The target is an RNA-binding S4 domain-containing protein from Hyphomicrobiales bacteria. The site spans several strands and their adjoining loops, where arginines and small polar residues lie beside a patch of valines and other nonpolar side chains. The binder is a nanobody, with three variable loops (CDR1 to CDR3) on a supporting framework.

Target sequence: MPGTAPPPAGPEPARQRLDKWLWFTRVVKTRSLAARLVTEGHVRVNSVRVETAAKAVKPGDVVTVALERHVRVLKVLSSGERRGPAPEARTLYEDLAPRPAATPGDDAGEGPDDEAEADGTED

Starting nanobody: QVQLVESGGGLVQAGGSLRLSCAASGATYSIELTTWFRQAPGKEREFVAAVYADDGETTYLPSVKGRFTISRDNAKNTVYLQMSSLKPEDTAVYYCGGLYRDLSGSGEYDFYWGQGTQVTVSS

The two are predicted to dock like this:
Amino acid sequence: MPGTAPPPAGPEPARQRLDKWLWFTRVVKTRSLAARLVTEGHVRVNSVRVETAAKAVKPGDVVTVALERHVRVLKVLSSGERRGPAPEARTLYEDLAPRPAATPGDDAGEGPDDEAEADGTED
Amino acid sequence: QVQLVESGGGLVQAGGSLRLSCAASGATYSIELTTWFRQAPGKEREFVAAVYADDGETTYLPSVKGRFTISRDNAKNTVYLQMSSLKPEDTAVYYCGGLYRDLSGSGEYDFYWGQGTQVTVSS
Repeated sequence: MPGTAPPPAGPEPARQRLDKWLWFTRVVKTRSLAARLVTEGHVRVNSVRVETAAKAVKPGDVVTVALERHVRVLKVLSSGERRGPAPEARTLYEDLAPRPAATPGDDAGEGPDDEAEADGTED
Repeated sequence: QVQLVESGGGLVQAGGSLRLSCAASGATYSIELTTWFRQAPGKEREFVAAVYADDGETTYLPSVKGRFTISRDNAKNTVYLQMSSLKPEDTAVYYCGGLYRDLSGSGEYDFYWGQGTQVTVSS
């Protein structure tokens, strides 16, 4: 099984489910929380409220997330391939309204806890 | 380029009220989201409130919810923050910020900050 290098970027922007993207970027700690934020109407893409967690986002889209203590405004730079460490996650977006430092409860996605509680380790 | 100018700050006794204004001017832009942040001396900038242009939906910092009201007057291109039941811990420079879509160019989103207006609440 070739499970090594991903294919190079194609000529069209890759699209990714909003719930997965929010999880890969570490905006939220779990994919189920990401899906809940979307279905409860707390997320917008290009200023339009999105209530479908499977909504695709692509590079150039602006995602706005209303969290308990603040609002995140993120420009999508790329799809993610996995929920990697925080420096990798930050490459997936540009933070247009940078949040104040040390707001740990609002980020919800810090730490490596997903390896211990994988919701889908395999196919 | 969009310019944001805050006004309405001042000195008020605890329990008092103030109404801040954030007036936008400049090139032709679509204003998508307007926010208020505040910064006390020696502290990080803190989210206070936000309002979306399309449907008027709002988000508030929990400690100000029920005391502060953000609203938007599209005809005047102005956003207000009505502050009531003010407490000494509300003392800060209040900044408005806005997510704008450039209507004259590529349609890219940018985020702009005002210069701030001082609010001082004495006990």

Residues are numbered sequentially along each chain, not by an antibody convention. All structures and binding effects described here come from computation rather than experiment. Each candidate is made from, and compared with, the best design so far, called the working design.

## Candidate 1: E32Q

Glu32, in CDR1, rests against the target's Ser47 and hydrogen-bonds to it. Glutamine keeps its shape but removes its charge.

The candidate outperforms the starting nanobody in silico and becomes the working design. Gln32 makes the same contacts, so these do not explain the gain. An amide can hydrogen-bond to serine without carrying a charge, and it may cost less to withdraw from water.

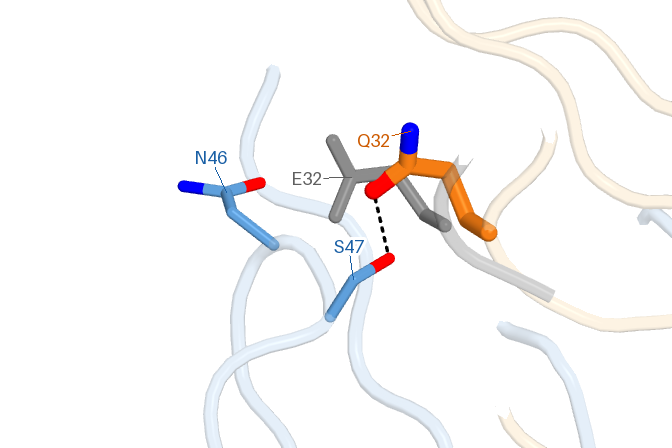
E32Q beside target Asn46 and Ser47, with the old side chain in gray, the new one in orange and target residues in blue. Each close-up shows one of several predicted models, with close polar atoms joined by dashes; some don't hold up in repeat predictions, and the text doesn't count them.

## Candidate 2: E57R

Glu57, in CDR2, forms salt bridges with the target's Arg44 and Arg49. This edit reverses its charge.

The result is a predicted gain, and E57R is carried forward. Arg57 lies against target Arg49 despite their like charges. The binder's Asp54 gains contact with target Ser47 and a hydrogen bond to the backbone of Arg49, while binder Tyr52 leaves target Thr64. Since Asp54 and Asp55 already offer the target's arginines negative charge, a third acid may be dispensable, and better seating of Asp54 may outweigh the repulsion.

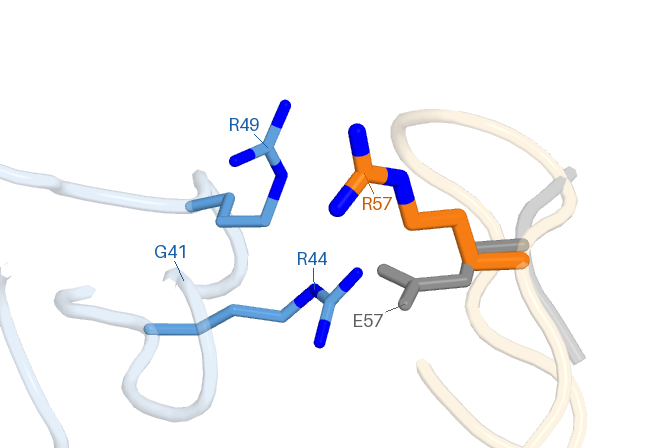
E57R with target Gly41, Arg44 and Arg49.

## Candidate 3: R57Y

The new Arg57, lying along target Arg49, is exchanged for a neutral, aromatic tyrosine.

This candidate comes out far behind in the prediction, and Arg57 stays. Tyr57 only grazes target His42. Binder Tyr52 regains target Thr64, but Asp54 loses its packing against target Arg44 and Ser47 and its hydrogen bond to the Arg49 backbone. The rigid ring probably fails to support the CDR2 arrangement that arginine allows.

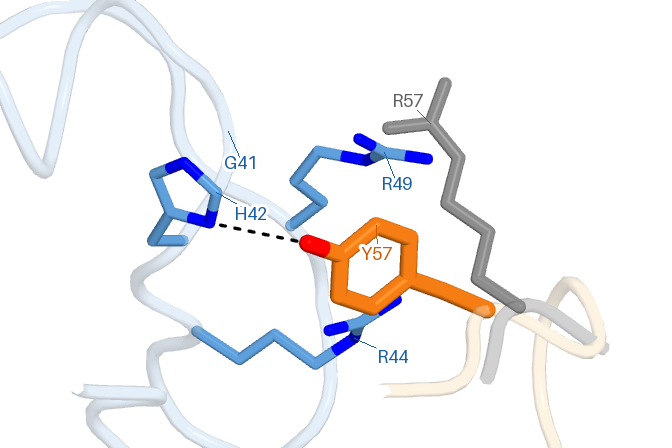
R57Y with target Gly41, His42, Arg44 and Arg49.

## Candidate 4: D54E

Asp54, in CDR2, touches the target's Arg44 and Ser47, forms a salt bridge with Arg44 and hydrogen-bonds to the backbone of Arg49. Glutamate carries the same charge one methylene group farther out.

The predicted loss is large, and the edit is dropped. Glu54 finds no stable contact with the target, and the nanobody shifts its position. A likely reason is that these interactions need the carboxylate at a particular distance from the loop, so conserving charge is not enough.

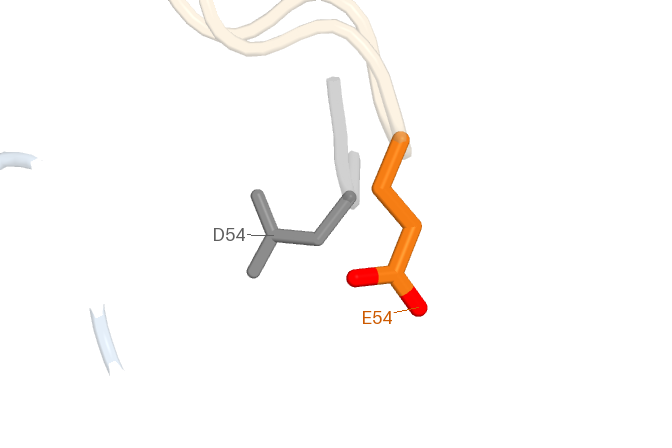
D54E, with the earlier binder superimposed on the new pose and no target residue near enough to draw.

## Candidate 5: L33E

Leu33, in CDR1, makes only glancing contact with the target's Thr64, Val71 and Val73. The edit puts an acid in its place.

The candidate is predicted to bind worse, so Leu33 remains. Glu33 touches and hydrogen-bonds to target Ser47 and Thr64, while its neighbor Gln32 loses its own bond to Ser47. The new bonds thus come partly at the expense of an old one, and they may not repay the cost of placing a charge near the valines.

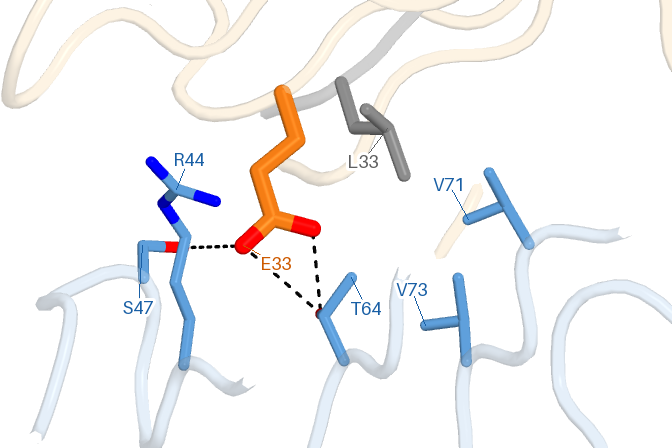
L33E with target Arg44, Ser47, Thr64, Val71 and Val73.

## Candidate 6: Y109I

Tyr109, in CDR3, lies against the target's Asn46 and Val62. Isoleucine replaces its ring and hydroxyl with a shorter, branched hydrocarbon.

This candidate underperforms in silico by a wide margin and is set aside. Ile109 touches the same residues, and the binder even adds contacts: Tyr52 with target Thr64, Thr59 with target Val71, and a hydrogen bond from Arg101 to the target's Asn46 backbone. However, binder Asp54 loses its packing and its backbone hydrogen bond. The tyrosine may help seat the whole nanobody, so that an edit in CDR3 is felt in CDR2.

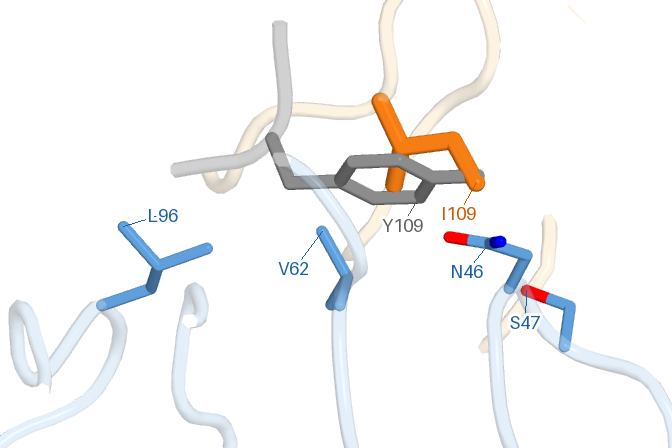
Y109I with target Asn46, Ser47, Val62 and Leu96.

## Candidate 7: L33I + Y109L

Leu33, which brushes target Thr64, Val71 and Val73, becomes isoleucine. At the same time Tyr109, against target Asn46 and Val62, becomes leucine.

The pair comes out behind in the prediction, and neither edit is kept. Ile33 grazes only Thr64 and Val71, while Leu109 retains both of the tyrosine's partners. Binder Arg101 again bonds to the target's Asn46 backbone, and Asp54 slips off target Ser47. Loss of the ring would fit the previous result, but the effects of the two edits cannot be separated here.

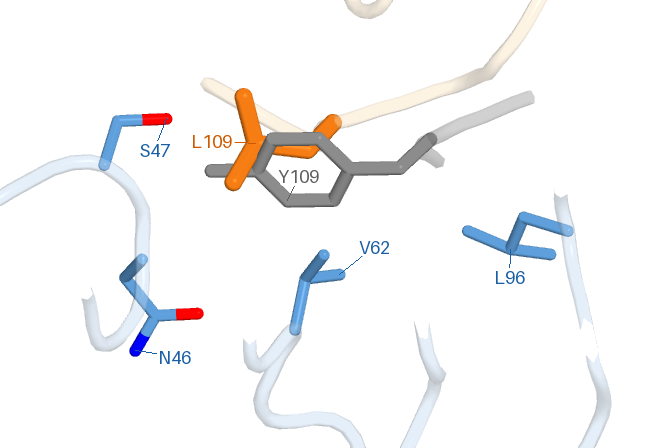
Y109L with target Asn46, Ser47, Val62 and Leu96.

## Candidate 8: D110S + F111L

Both edits shorten CDR3 side chains. Asp110 has no lasting contact with the target, whereas Phe111 covers its Val73, Leu96 and Ala97.

A predicted loss follows, leaving the working design unchanged. Ser110 also lacks a stable partner, and Leu111 reaches only Ala97, although framework Pro62 picks up target Glu68. Reduced coverage of the nonpolar patch is a plausible cause, but an effect of D110S on the loop cannot be excluded.

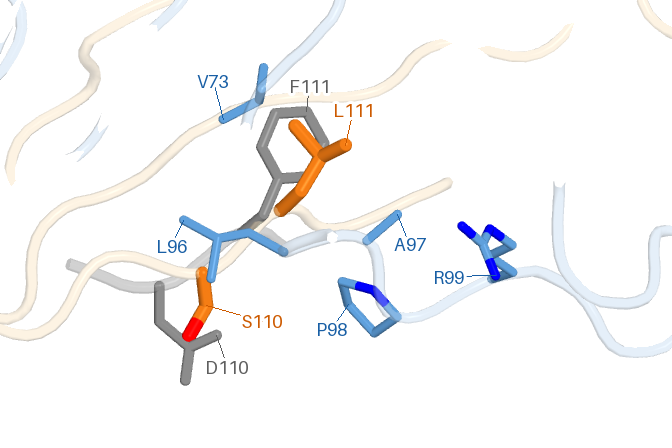
D110S + F111L with target Val73, Leu96, Ala97, Pro98 and Arg99.

## Candidate 9: L99F

The binder's Leu99, in CDR3, sits against target Val73. Phenylalanine is also hydrophobic, but larger and flatter.

The candidate is predicted to bind far worse, and Leu99 is retained. The nanobody can no longer be placed reliably on the target, so no new contacts can be assigned. One possibility is that the space beside Val73 accommodates leucine but is too tight for a ring.

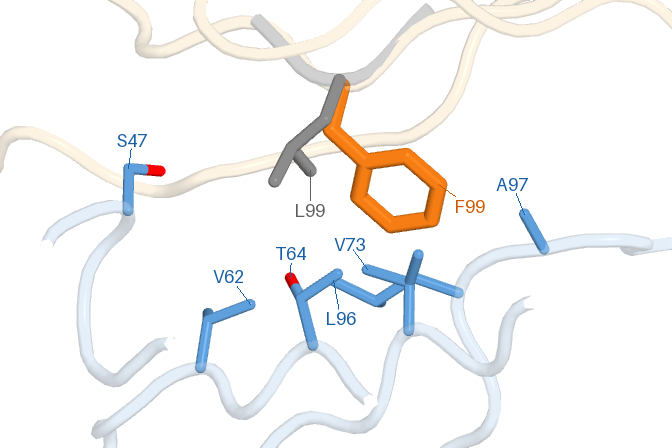
L99F superimposed on the earlier design's pose, with target Ser47, Val62, Thr64, Val73, Leu96 and Ala97.

## Candidate 10: S30D + D55Y

Ser30, in CDR1, has no consistent target partner and becomes an acid. Asp55, in CDR2, forms salt bridges with target Arg44 and Arg49 and becomes tyrosine.

Together they bring a large predicted loss, and both are discarded. No dependable model of the complex emerges. Removal of the Asp55 salt bridges is the more obvious suspect, particularly with Glu57 already gone, but neither edit is tested alone.

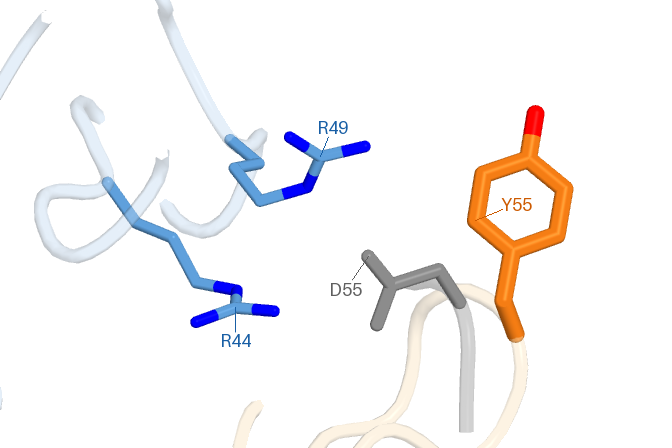
D55Y superimposed on the earlier design's pose, with target Arg44 and Arg49.

## Candidate 11: Y52D

Tyr52, in CDR2, leans on the target's Arg44. The edit trades its aromatic ring for a small acid.

This candidate falls far behind in the prediction, so Tyr52 stays. Its placement on the target is too uncertain to interpret. Although aspartate could attract arginine, it may be too short to replace the ring's surface, and it would crowd more negative charge beside the binder's Asp54 and Asp55.

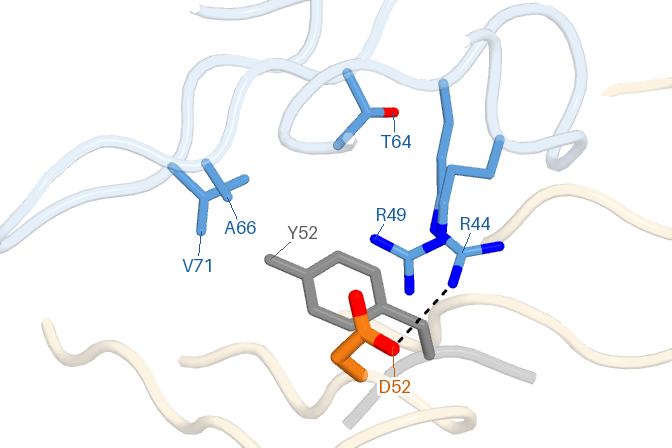
Y52D with target Arg44, Arg49, Thr64, Ala66 and Val71.

## Candidate 12: Y100F + F111Y

In CDR3, Tyr100 has no stable target contact and gives up its hydroxyl. Phe111, on target Val73, Leu96 and Ala97, acquires one.

The candidate comes out ahead in the prediction, and both edits enter the working design. Phe100 still has no regular partner. Tyr111 keeps Leu96 and Ala97 and exchanges Val73 for Pro98. Elsewhere, binder Thr59 meets target Val71, and binder Pro62 meets target Glu68. Aromatic rings pack well against proline, which may favor Tyr111, but Phe100 could also contribute by shaping the loop. The credit belongs to the pair.

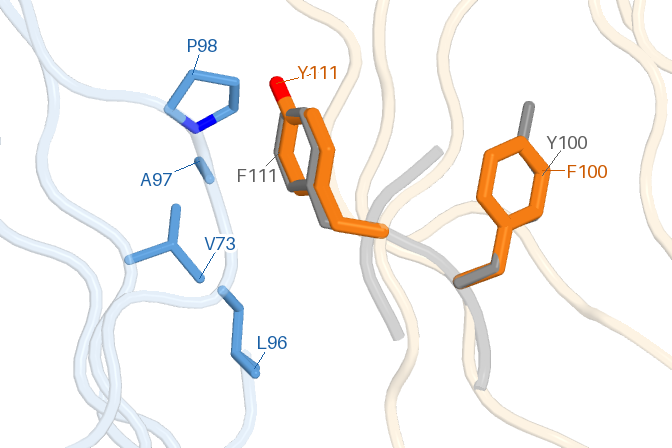
Y100F + F111Y with target Val73, Leu96, Ala97 and Pro98.

## Candidate 13: D54E

Asp54 is lengthened to glutamate in the updated working design, where it still engages target Arg44, Ser47 and the backbone of Arg49.

The candidate underperforms in silico, and Asp54 is kept. This time Glu54 holds the salt bridge to Arg44, but it loses the packing and the backbone hydrogen bond. Binder Tyr52 regains target Thr64, while Arg57 approaches the like charge of target Arg44. The salt bridge from framework Glu46 to target Arg69 disappears, as does the contact of Tyr111 with target Pro98. Both tests of this edit suggest that the shorter acid fits the site better.

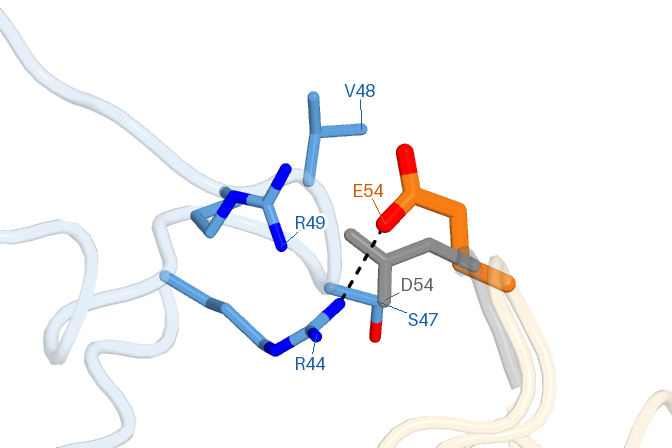
D54E with target Arg44, Ser47, Val48 and Arg49.

## Candidate 14: Y109L

In the working design, Tyr109 now hydrogen-bonds to the backbone of target Asn46, besides resting on Asn46 and Val62. Leucine is introduced here as a single edit.

The outcome is a predicted loss, and the tyrosine remains. Leu109 preserves the packing, but its side chain cannot form a hydrogen bond. Binder Tyr52, Arg57 and Thr59 gain contacts with target Thr64, the Gly41 backbone and His70, respectively. Against these, Glu46 loses its salt bridge and Asp54 its packing. Every candidate lacking Tyr109 disturbs Asp54, supporting the inference that this tyrosine helps orient the nanobody.

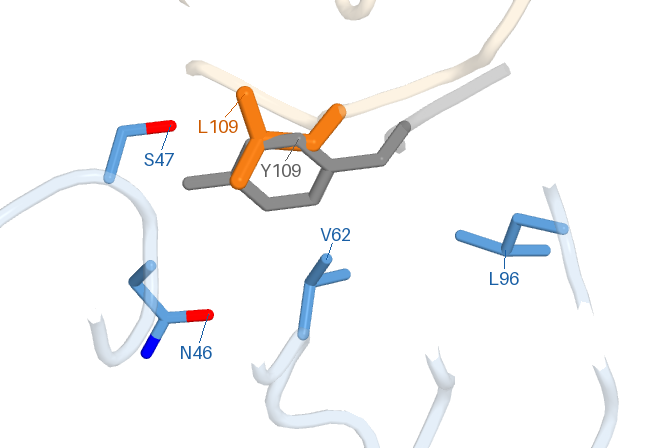
The single edit Y109L with target Asn46, Ser47, Val62 and Leu96.

## Candidate 15: R57W

Arg57, still alongside target Arg49, is replaced by tryptophan, the largest aromatic residue.

The candidate is predicted to bind much worse and is not adopted. Trp57 settles against target His42 and Ala66 instead of Arg49, and binder Tyr52 returns to target Thr64. Asp54 loses its packing on target Arg44 and Ser47, and Glu46 its salt bridge to target Arg69. As with tyrosine here, a ring directed toward His42 seems to unsettle CDR2.

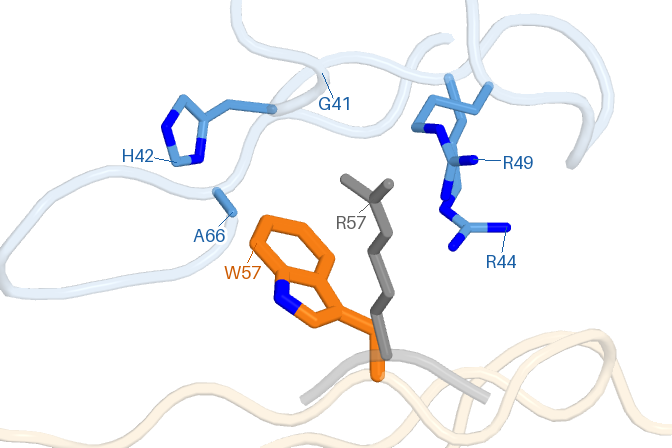
R57W with target Gly41, His42, Arg44, Arg49 and Ala66.

## The resulting design

The best design overall is candidate 12, which carries E32Q + E57R + Y100F + F111Y. It far outperforms the starting nanobody in silico, and its interface is modelled with confidence.

Final sequence: QVQLVESGGGLVQAGGSLRLSCAASGATYSIQLTTWFRQAPGKEREFVAAVYADDGRTTYLPSVKGRFTISRDNAKNTVYLQMSSLKPEDTAVYYCGGLFRDLSGSGEYDYYWGQGTQVTVSS

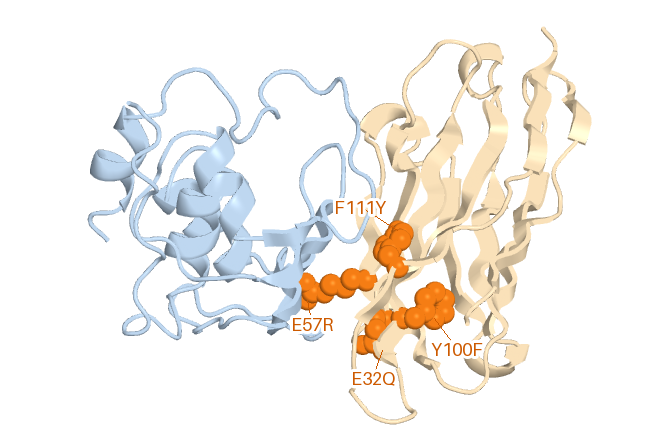
The whole final complex, with the target in pale blue, the binder in pale orange and side chains that differ from the start as orange spheres.

Opposite the target's Arg44 and Arg49, the predictions favor a closely fitted CDR2: an aromatic ring at 52, the short acid aspartate at 54 and probably an acid at 55. At 57 they prefer arginine to another acid or a ring. In CDR1 they favor a neutral amide at 32, facing target Ser47, and leucine over an acid at 33.

In CDR3, the predictions favor leucine at 99 against target Val73, tyrosine at 109 against Asn46 and Val62, and probably an aromatic residue at 111 over Leu96 to Pro98, with Tyr111 and Phe100 the best pairing tried. The framework adds contacts that no edit tests, including Glu46 and Phe47 around target Arg69.

The changes to avoid, by these predictions, are lengthening the acid at 54, placing rings at 57 or 99, putting acids at 33 or 52, and replacing Tyr109 with an aliphatic residue. New contacts alone are a poor guide for this target: every candidate seen to give up part of the Asp54 network comes out behind in the prediction, whatever it gains elsewhere.